# Mutating a minibinder against a Varibaculum HPr family protein

The target is an HPr family phosphocarrier protein from Varibaculum.

Target sequence: MRPKTAFIIVSQSQTLARGVCEVVATLAPEVIVEPCGCHDEGLGTASQIVTTKVSELMEKMAEQDAIILMADFGAARLACQQVITDLGERSLRLGRGPLIEGTAAGAVAAAQGADLAEVLRSISAAAQFFPDEDAADILPPAPAMDPLAPRTVVYGGAEPLSARPAARLARIATGFDAQVTINDIDAGSVLALMGLKVQPGAELRIAAEGAESRRALDAVEAELSAPNAPESQEIATRQQAEPQAAGQPGEALDHTASAELIKRIGVGPLPVSLEK

Starting binder: NIYDRIDYEFNRKMDELEEEDIDGVDPDILRIFMKAYNQMRRIMKENPGDEKLLKEYFELFEEVFEWFMEILEDL

Predicted starting complex, target first:
């Protein structure tokens, strides 16, 4: 039985992408794993390269087969997300796990006949090969998570919910392990929040689901009630701390190192922007 | 045609962003901005003939873009 899931390894370095493919080929030689280098490309061009690679691979595969994009970081990951959004294929997904260990785990699962959902879980589970203190797995498993009762908040801003206050709100809402909504709109979505056209004094319904839903709802309520609070001071304070992290007690040394690595590699000295 | 004009201006704005320019941007801020970008693209793709919707949301996206550019200038 042939594997029904294939992988594309997207990286700014073609050499890195090939290396991952070589490692995985020793573990799951029957699984298609192909490299996709997009070095020196801006986001738009990188997305076009990935789209072309996906399209070429889809022509070789059955219509029901799946493709997982694995990205190293930065521009490559953003390009993969864009391609998935643009193509909208249910069988085209982003693998959310370590590049090498995740691809290896996913490919082995695919070789054993796992379906797409199980392959994706295997990719995510590969992070457990590197236990980290910023994972909340040290705590007992959360009980079944019921949504909190929605709250009603009066918007306390002096101005409409424009780009700056919406961006602050979105950053707060996405800083927790929870999904937050405002008037049923994803609170992490700046453009959608602005589309609500919230005026000073408007009543808003907020809700949250997830492991940190109470903390998220408390923080979003506070920001909506008093958006003139010193958000700049909150941002400045967090510049030197950790990039995180909702509910993470450990200090995200690993997250900080990852952010610095992403900046260093994502901005290589050879950006090429070329559009006529 | 309104769609073609918005599509041209939208892509032109994104072409102003180079990898060098986003160096040092907080990844959370970049993620928030890219989500707005993807949403605007989706609105255009799904509503190519809805002139009022496109104008309204492109004006909102322009505000988000200016916010992001101010972040870049402060780096």
């Amino acid at each position: 039985m042939r594997p029904k899931t294939a992988f594309i390894i997207v990286s700014q370095s073609q050499t890195l992408a090939r290396g991952v493919c070589e490692v995985v080929a020793t573990l799951a030689p029957e699984v298609i794993v192909e490299p996709c280098g997009c070095h020196d490309e801006g986001l738009g061009t990188a997305s076009q390269i990935v789209t072309t690679k996906v399209s070429e691979l889809m022509e070789k595969m059955a219509e029901q087969d799946a493709i997982i994009l694995m990205a190293d970081f930065g521009a490559a990951r953003l390009a993969c997300q864009q391609v998935i959004t643009d193509l909208g294929e249910r069988s085209l997904r982003l693998g959310r796990g370590p590049l090498i260990e995740g691809t290896a785990a996913g490919a082995v699962a695919a070789a054993q006949g796992a379906d797409l959902a199980e392959v994706l879980r295997s990719i995510s589970a590969a992070a457990q090969f590197f236990p980290d203190e910023d994972a909340a797995d040290i705590l007992p498993p959360a009980p079944a998570m019921d949504p909190l009762a929605p709250r009603t908040v009066v918007y306390g801003g002096a101005e409409p919910l424009s780009a700056r206050p919406a961006a602050r709100l979105a950053r707060i809402a996405t800083g927790f392990d929870a999904q937050v909504t405002i008037n049923d709109i994803d609170a992490g979505s700046v453009l959608a929040l602005m589309g609500l056209k919230v005026q000073p004094g408007a009543e808003l319904r907020i809700a949250a689901e997830g492991a940190e839903s109470r903390r998220a709802l408390d923080a979003v309520e506070a920001e909506l009630s008093a958006p003139n609070a010193p958000e700049s001071q909150e941002i400045a304070t967090r510049q030197q701390a950790e990039p995180q992290a909702a509910g993470q007690p450990g200090e995200a040394l690993d997250h900080t190192a990852s952010a610095e690595l992403i900046k260093r590699i994502g901005v290589g000295p050879l950006p090429v922007s070329l559009e006529k | 045609n309104i769609y073609d004009r918005i599509d041209y201006e939208f892509n032109r704005k994104m072409d102003e962003l180079e990898e060098e320019d986003i160096d040092g941007v907080d990844p959370d801020i970049l993620r928030i901005f890219m989500k707005a970008y993807n949403q605007m693209r989706r609105i255009m793709k799904e509503n190519p003939g809805d002139e009022k919707l496109l104008k309204e949301y492109f004006e909102l996206f322009e505000e988000v873009f200016e916010w992001f550019m101010e972040i870049l200038e402060d780096l």

All structures and effects on binding described here are computed predictions, not measurements.

## Round 1: L60Y

In the starting binder, our current lead, L60 on helix 3 rests against the target's M194. Does L60Y damage the interface?

Yes, predicted binding suffers badly, and the binder can no longer be placed reliably on the target. Tyrosine's rigid ring and polar hydroxyl may be a poor fit where leucine meets methionine.

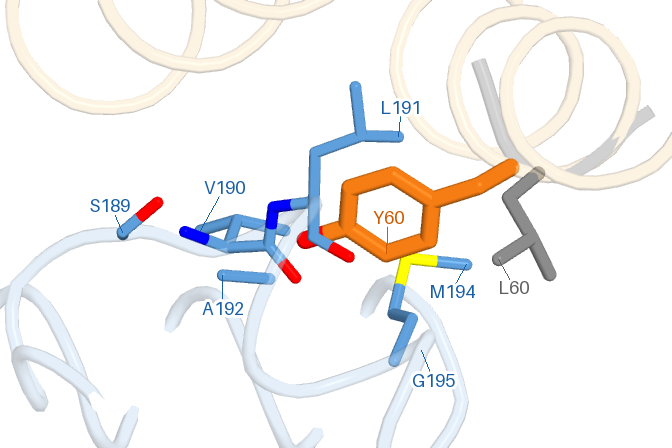
L60Y laid onto the earlier pose, with the old side chain gray, the new one orange, and target residues including V190, L191 and M194 blue. The close-ups each come from a single predicted structure, whose polar contacts are dashed; the text counts only contacts that most of the models share.

## Round 2: E20I and V64H

The binder's loop residue E20 has no steady partner, while V64 on helix 3 touches target M194. Is the binder worse after E20I and V64H?

Yes, it is predicted to bind far worse. It adopts another pose, where I20 grazes target T15 and R18, and H64 meets target L139 and A142 and hydrogen-bonds to the backbone of P140. Polar histidine may suit the M194 surface poorly, though neither mutation is tested alone.

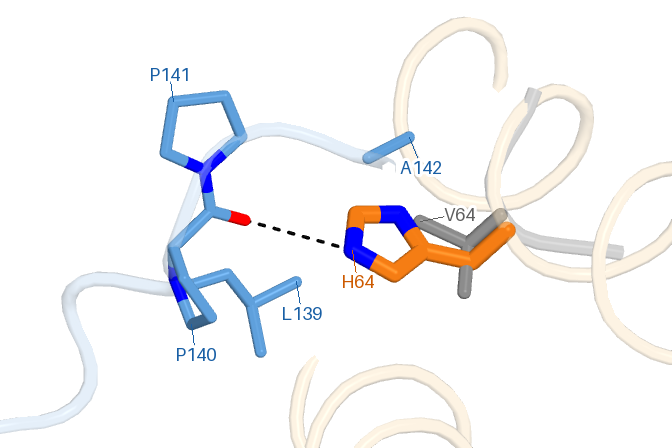
V64H with target L139, P140, P141 and A142, the old binder laid onto the new pose.

## Round 3: E18G and L60Y

E18 on the binder's helix 1 makes no lasting contact, and L60 lies against target M194. Would you expect E18G with L60Y to help the binder engage?

No, the pair is predicted to hinder engagement severely, and no dependable pose emerges. L60Y does this by itself, so we learn little about the glycine.

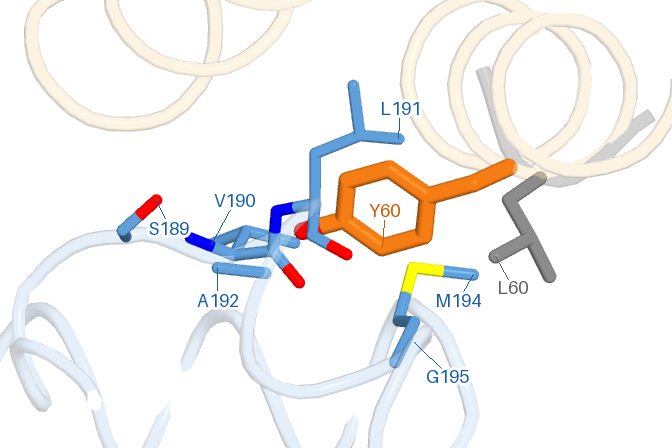
L60Y overlaid on the earlier pose, near target S189, L191 and M194.

## Round 4: D15N and D23S

Neither D15 on the binder's helix 1 nor D23 in the following loop holds a steady contact. Do D15N and D23S harm the interface?

No, predicted binding holds, and the current lead stays. The pose shifts, S23 brushes target Q12, D40 and E41, and binder M34 leaves target L78. Both acidic side chains seem dispensable, as does that M34 contact.

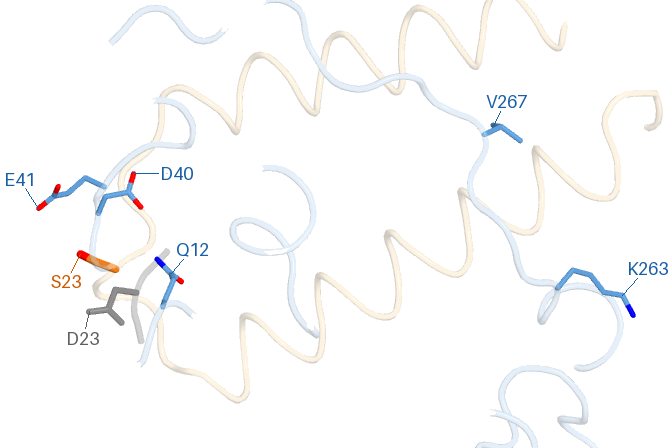
D23S with target Q12, D40, E41, K263 and V267.

## Round 5: L60Y and E63D

Binder L60 and E63, a turn apart on helix 3, both lean on target M194. Do L60Y and E63D make a worse binder than the current lead?

Yes, modelled binding is much worse, again without a trustworthy pose. Shortening residue 63 does not make up for the tyrosine, and any cost of its own is hidden.

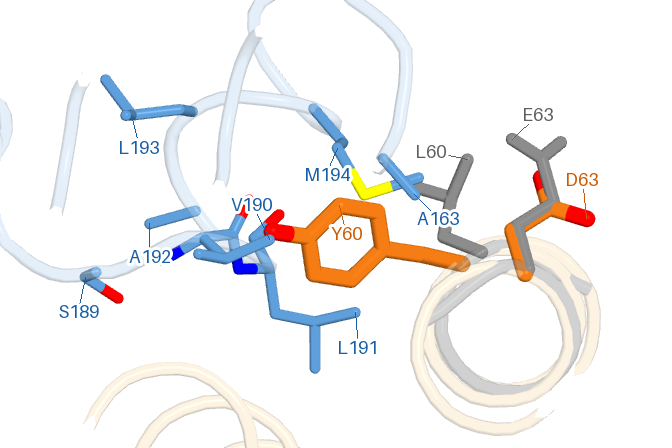
L60Y and E63D overlaid on the earlier pose, near target A163, L191 and M194.

## Round 6: D4K

D4, early in the binder's helix 1, has no regular contact with the target. Should reversing its charge with D4K help?

No, predicted engagement is about the same, and the mutation is not kept. Although the pose shifts, K4 finds no partner either, which probably explains why the charge matters so little.

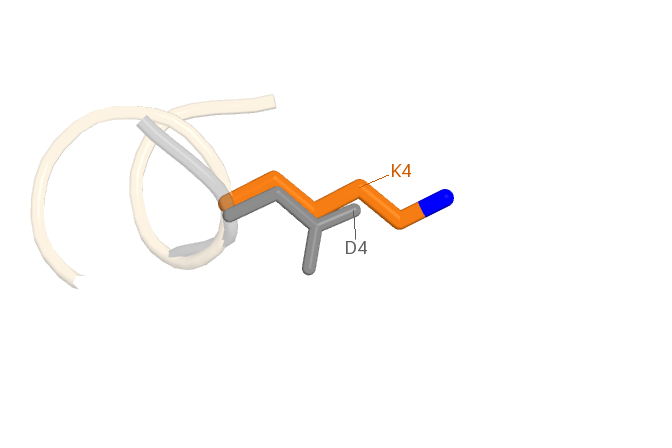
D4K, the old binder laid onto the new pose, with no target residue close enough to draw.

## Round 7: Q39E

Q39 on the binder's helix 2 hydrogen-bonds to target S189 and lies against L191. Does Q39E damage the interface?

No, it is predicted to benefit binding, and this design becomes the current lead. In a shifted pose, E39 keeps the bond to S189 but gives up the L191 contact. A charged carboxylate may accept the serine's hydrogen bond more strongly than an amide does.

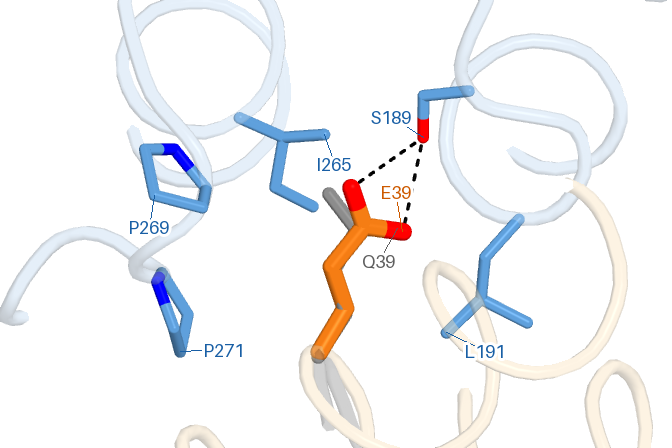
Q39E with target S189, L191 and I265, the old binder laid onto the new pose.

## Round 8: K45S and E63F

Binder K45 on helix 2 only skims target T85, while E63 sits against target M194. Is the binder worse with K45S and E63F?

Yes, it is expected to bind far worse. F63 still touches M194 and S45 has no steady contact, but the pose shifts and binder R41 loses its salt bridge to target D86. The bulky ring may displace the binder, although the contacts do not settle which mutation is responsible.

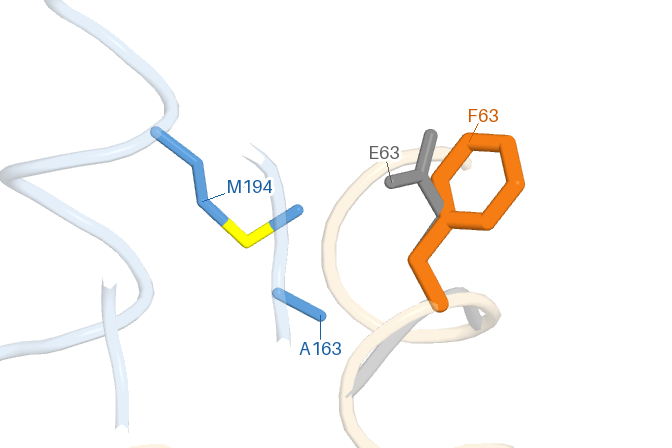
E63F with target A163 and M194, the old binder laid onto the new pose.

## Round 9: E18A and D26Y

In the current lead, E18 grazes target G44, and loop residue D26 forms a salt bridge with target R171. Would you expect E18A and D26Y to help?

No, computed engagement falls sharply. The pose changes, and neither new residue holds a contact. The lost salt bridge is the likelier cause, since tyrosine offers arginine no negative charge.

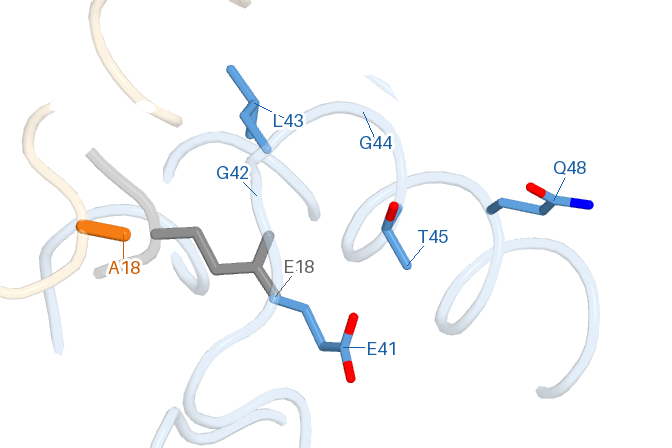
E18A with target E41, L43, G44 and T45.

## Round 10: K35R and V64I

K35 on the binder's helix 2 forms a salt bridge with target D186 and lies along G188 and S189. Binder V64 touches target M194. Do K35R and V64I hurt the interface?

No, predicted binding improves, and both join Q39E in the current lead. In a new pose, R35 keeps lysine's partners, while I64 reaches target V190 and L191 as well as M194. Isoleucine's extra carbon plausibly fills this hydrophobic patch better, but arginine may contribute too.

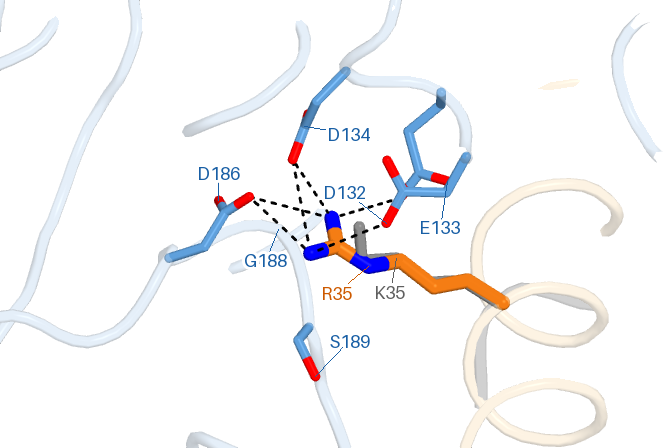
K35R with target D186, G188 and S189, the old binder laid onto the new pose.

## Round 11: M34I and F61K

Binder M34 on helix 2 now lacks a steady partner, and F61 on helix 3 just reaches target L191. Do M34I and F61K leave the binder worse than the current lead?

Yes, it is predicted to bind much worse. The pose shifts, I34 meets target L261, I262 and I265, and K61 has no stable contact. Binder M40 and L60 gain target L191, while binder I29 and E56 lose target R171 and K197, respectively. New contacts are no guarantee of a gain: lysine may disturb hydrophobic packing that F61 supports, though M34I could share the blame.

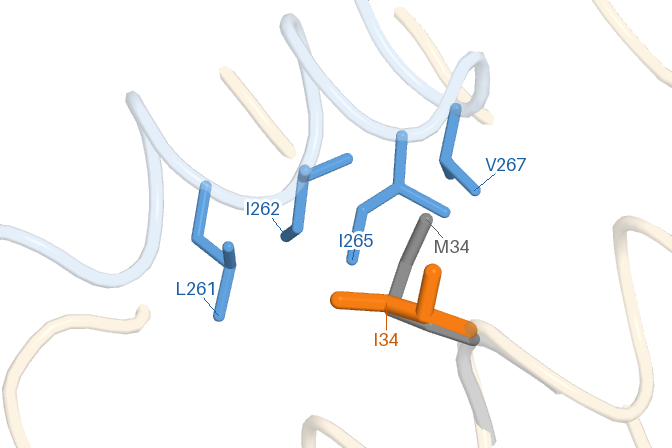
M34I with target L261, I262 and I265, the old binder laid onto the new pose.

## Round 12: R42V

R42 on the binder's helix 2 has no consistent target contact. Should R42V help the binder engage?

No, modelled engagement seems unaffected, and the current lead stands. V42 also lacks a partner, suggesting that this position contributes little. A shift in pose brings binder Y57 against target G195, without evident benefit.

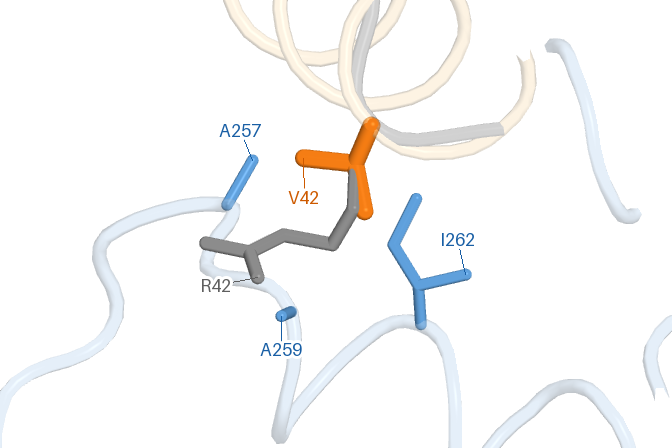
R42V with target A257, A259 and I262, the old binder laid onto the new pose.

## Round 13: I29D and I32L

On the binder's helix 2, I29 rests on target R171, and I32 on target A170, R171 and V190. Do I29D and I32L damage the interface?

No, binding is predicted to benefit, and both mutations enter the current lead. In a changed pose, D29 still lies against R171 and adds a salt bridge to it, while L32 keeps isoleucine's partners and also reaches target A167. Charge pairing, a better hydrophobic fit or both could explain the gain.

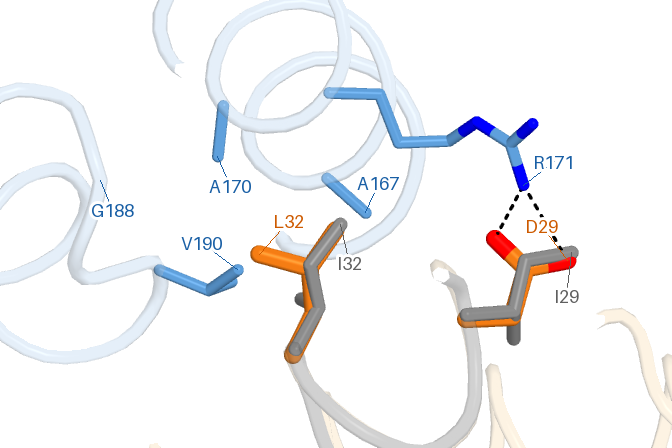
I29D and I32L with target A167, A170, R171 and V190, the old binder laid onto the new pose.

## Round 14: L53Y

L53 on the binder's helix 3 makes no steady contact with the target. Is the binder worse after L53Y?

No, it is predicted to bind about as well, and the current lead is unchanged. The pose shifts, but Y53 gains no partner. Unlike position 60, this site probably tolerates tyrosine because it lies outside the packed interface.

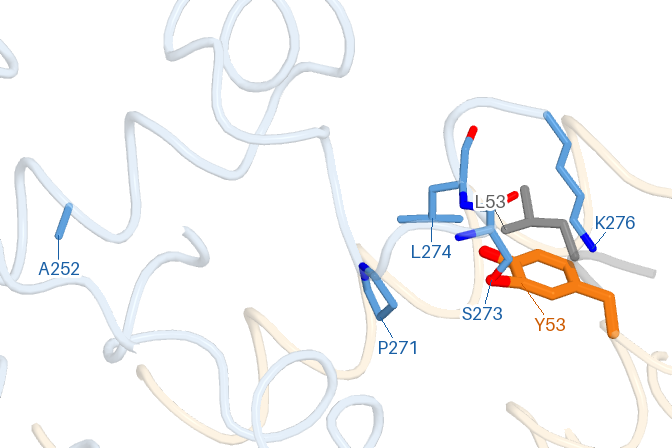
L53Y with target A252, P271, S273 and L274.

## Round 15: E18G

E18 on the binder's helix 1 now brushes target L274. Would you expect E18G alone to help?

No, predicted engagement stays about level, and the mutation is not kept. The pose differs and G18 has no steady contact. This side chain seems expendable, which supports suspecting L60Y in round 3 and D26Y in round 9.

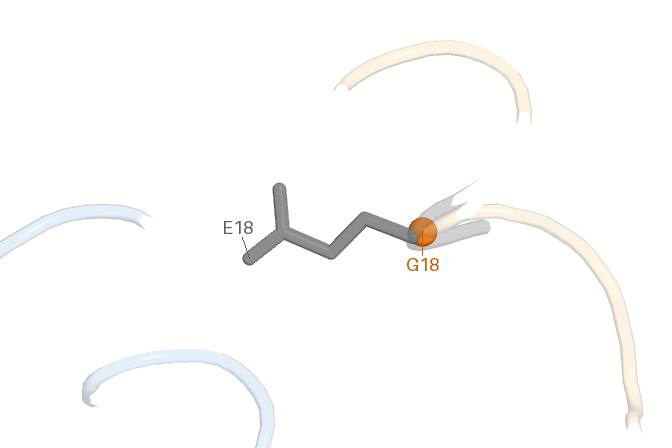
E18G, the old binder laid onto the new pose, with no target residue near enough to show.

## The resulting design

The best design carries I29D, I32L, K35R, Q39E and V64I. It is predicted to bind far better than the starting binder, with a confidently modelled interface.

Final binder: NIYDRIDYEFNRKMDELEEEDIDGVDPDDLRLFMRAYNEMRRIMKENPGDEKLLKEYFELFEEIFEWFMEILEDL

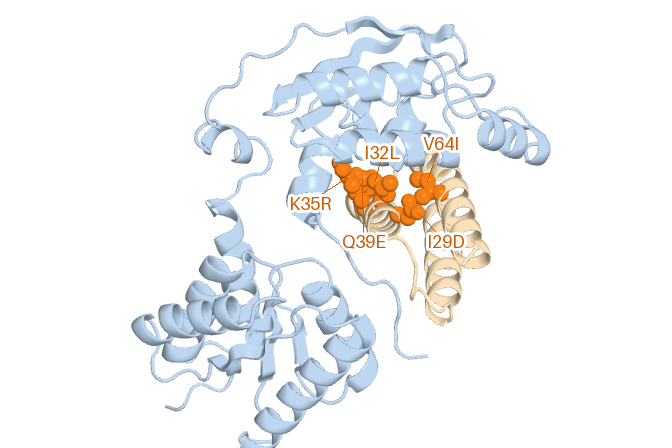
The final complex, with the target pale blue, the binder pale orange and side chains that differ from the start as orange spheres.

## What this target wants from a binder

The predictions favor aliphatic side chains on helices 2 and 3 against the target's hydrophobic patch. Binder L32 covers target A167, A170 and V190, binder I64 spans target V190, L191 and M194, and binder L60 also meets M194. Around them, binder Y57, E63 and W67 lie against target L191, M194 and R164, respectively.

They also favor matched polar partners at the rim. Binder D26, D28 and D29 pair with target R171, binder E70 with target R164, and binder R35 with target D186. Binder E39 and R31 hydrogen-bond to target S189 and T174, respectively. Several of these positions are never mutated, so their importance rests on the modelled contacts alone.

The predictions argue most clearly against tyrosine at binder position 60. Histidine at 64, lysine at 61, phenylalanine at 63 and loss of the acid at 26 also look unfavorable, though each comes with a second mutation. The changes tried at binder positions 4, 15, 23, 42 and 53, like E18G alone, involve little or no target contact and leave predicted binding about the same.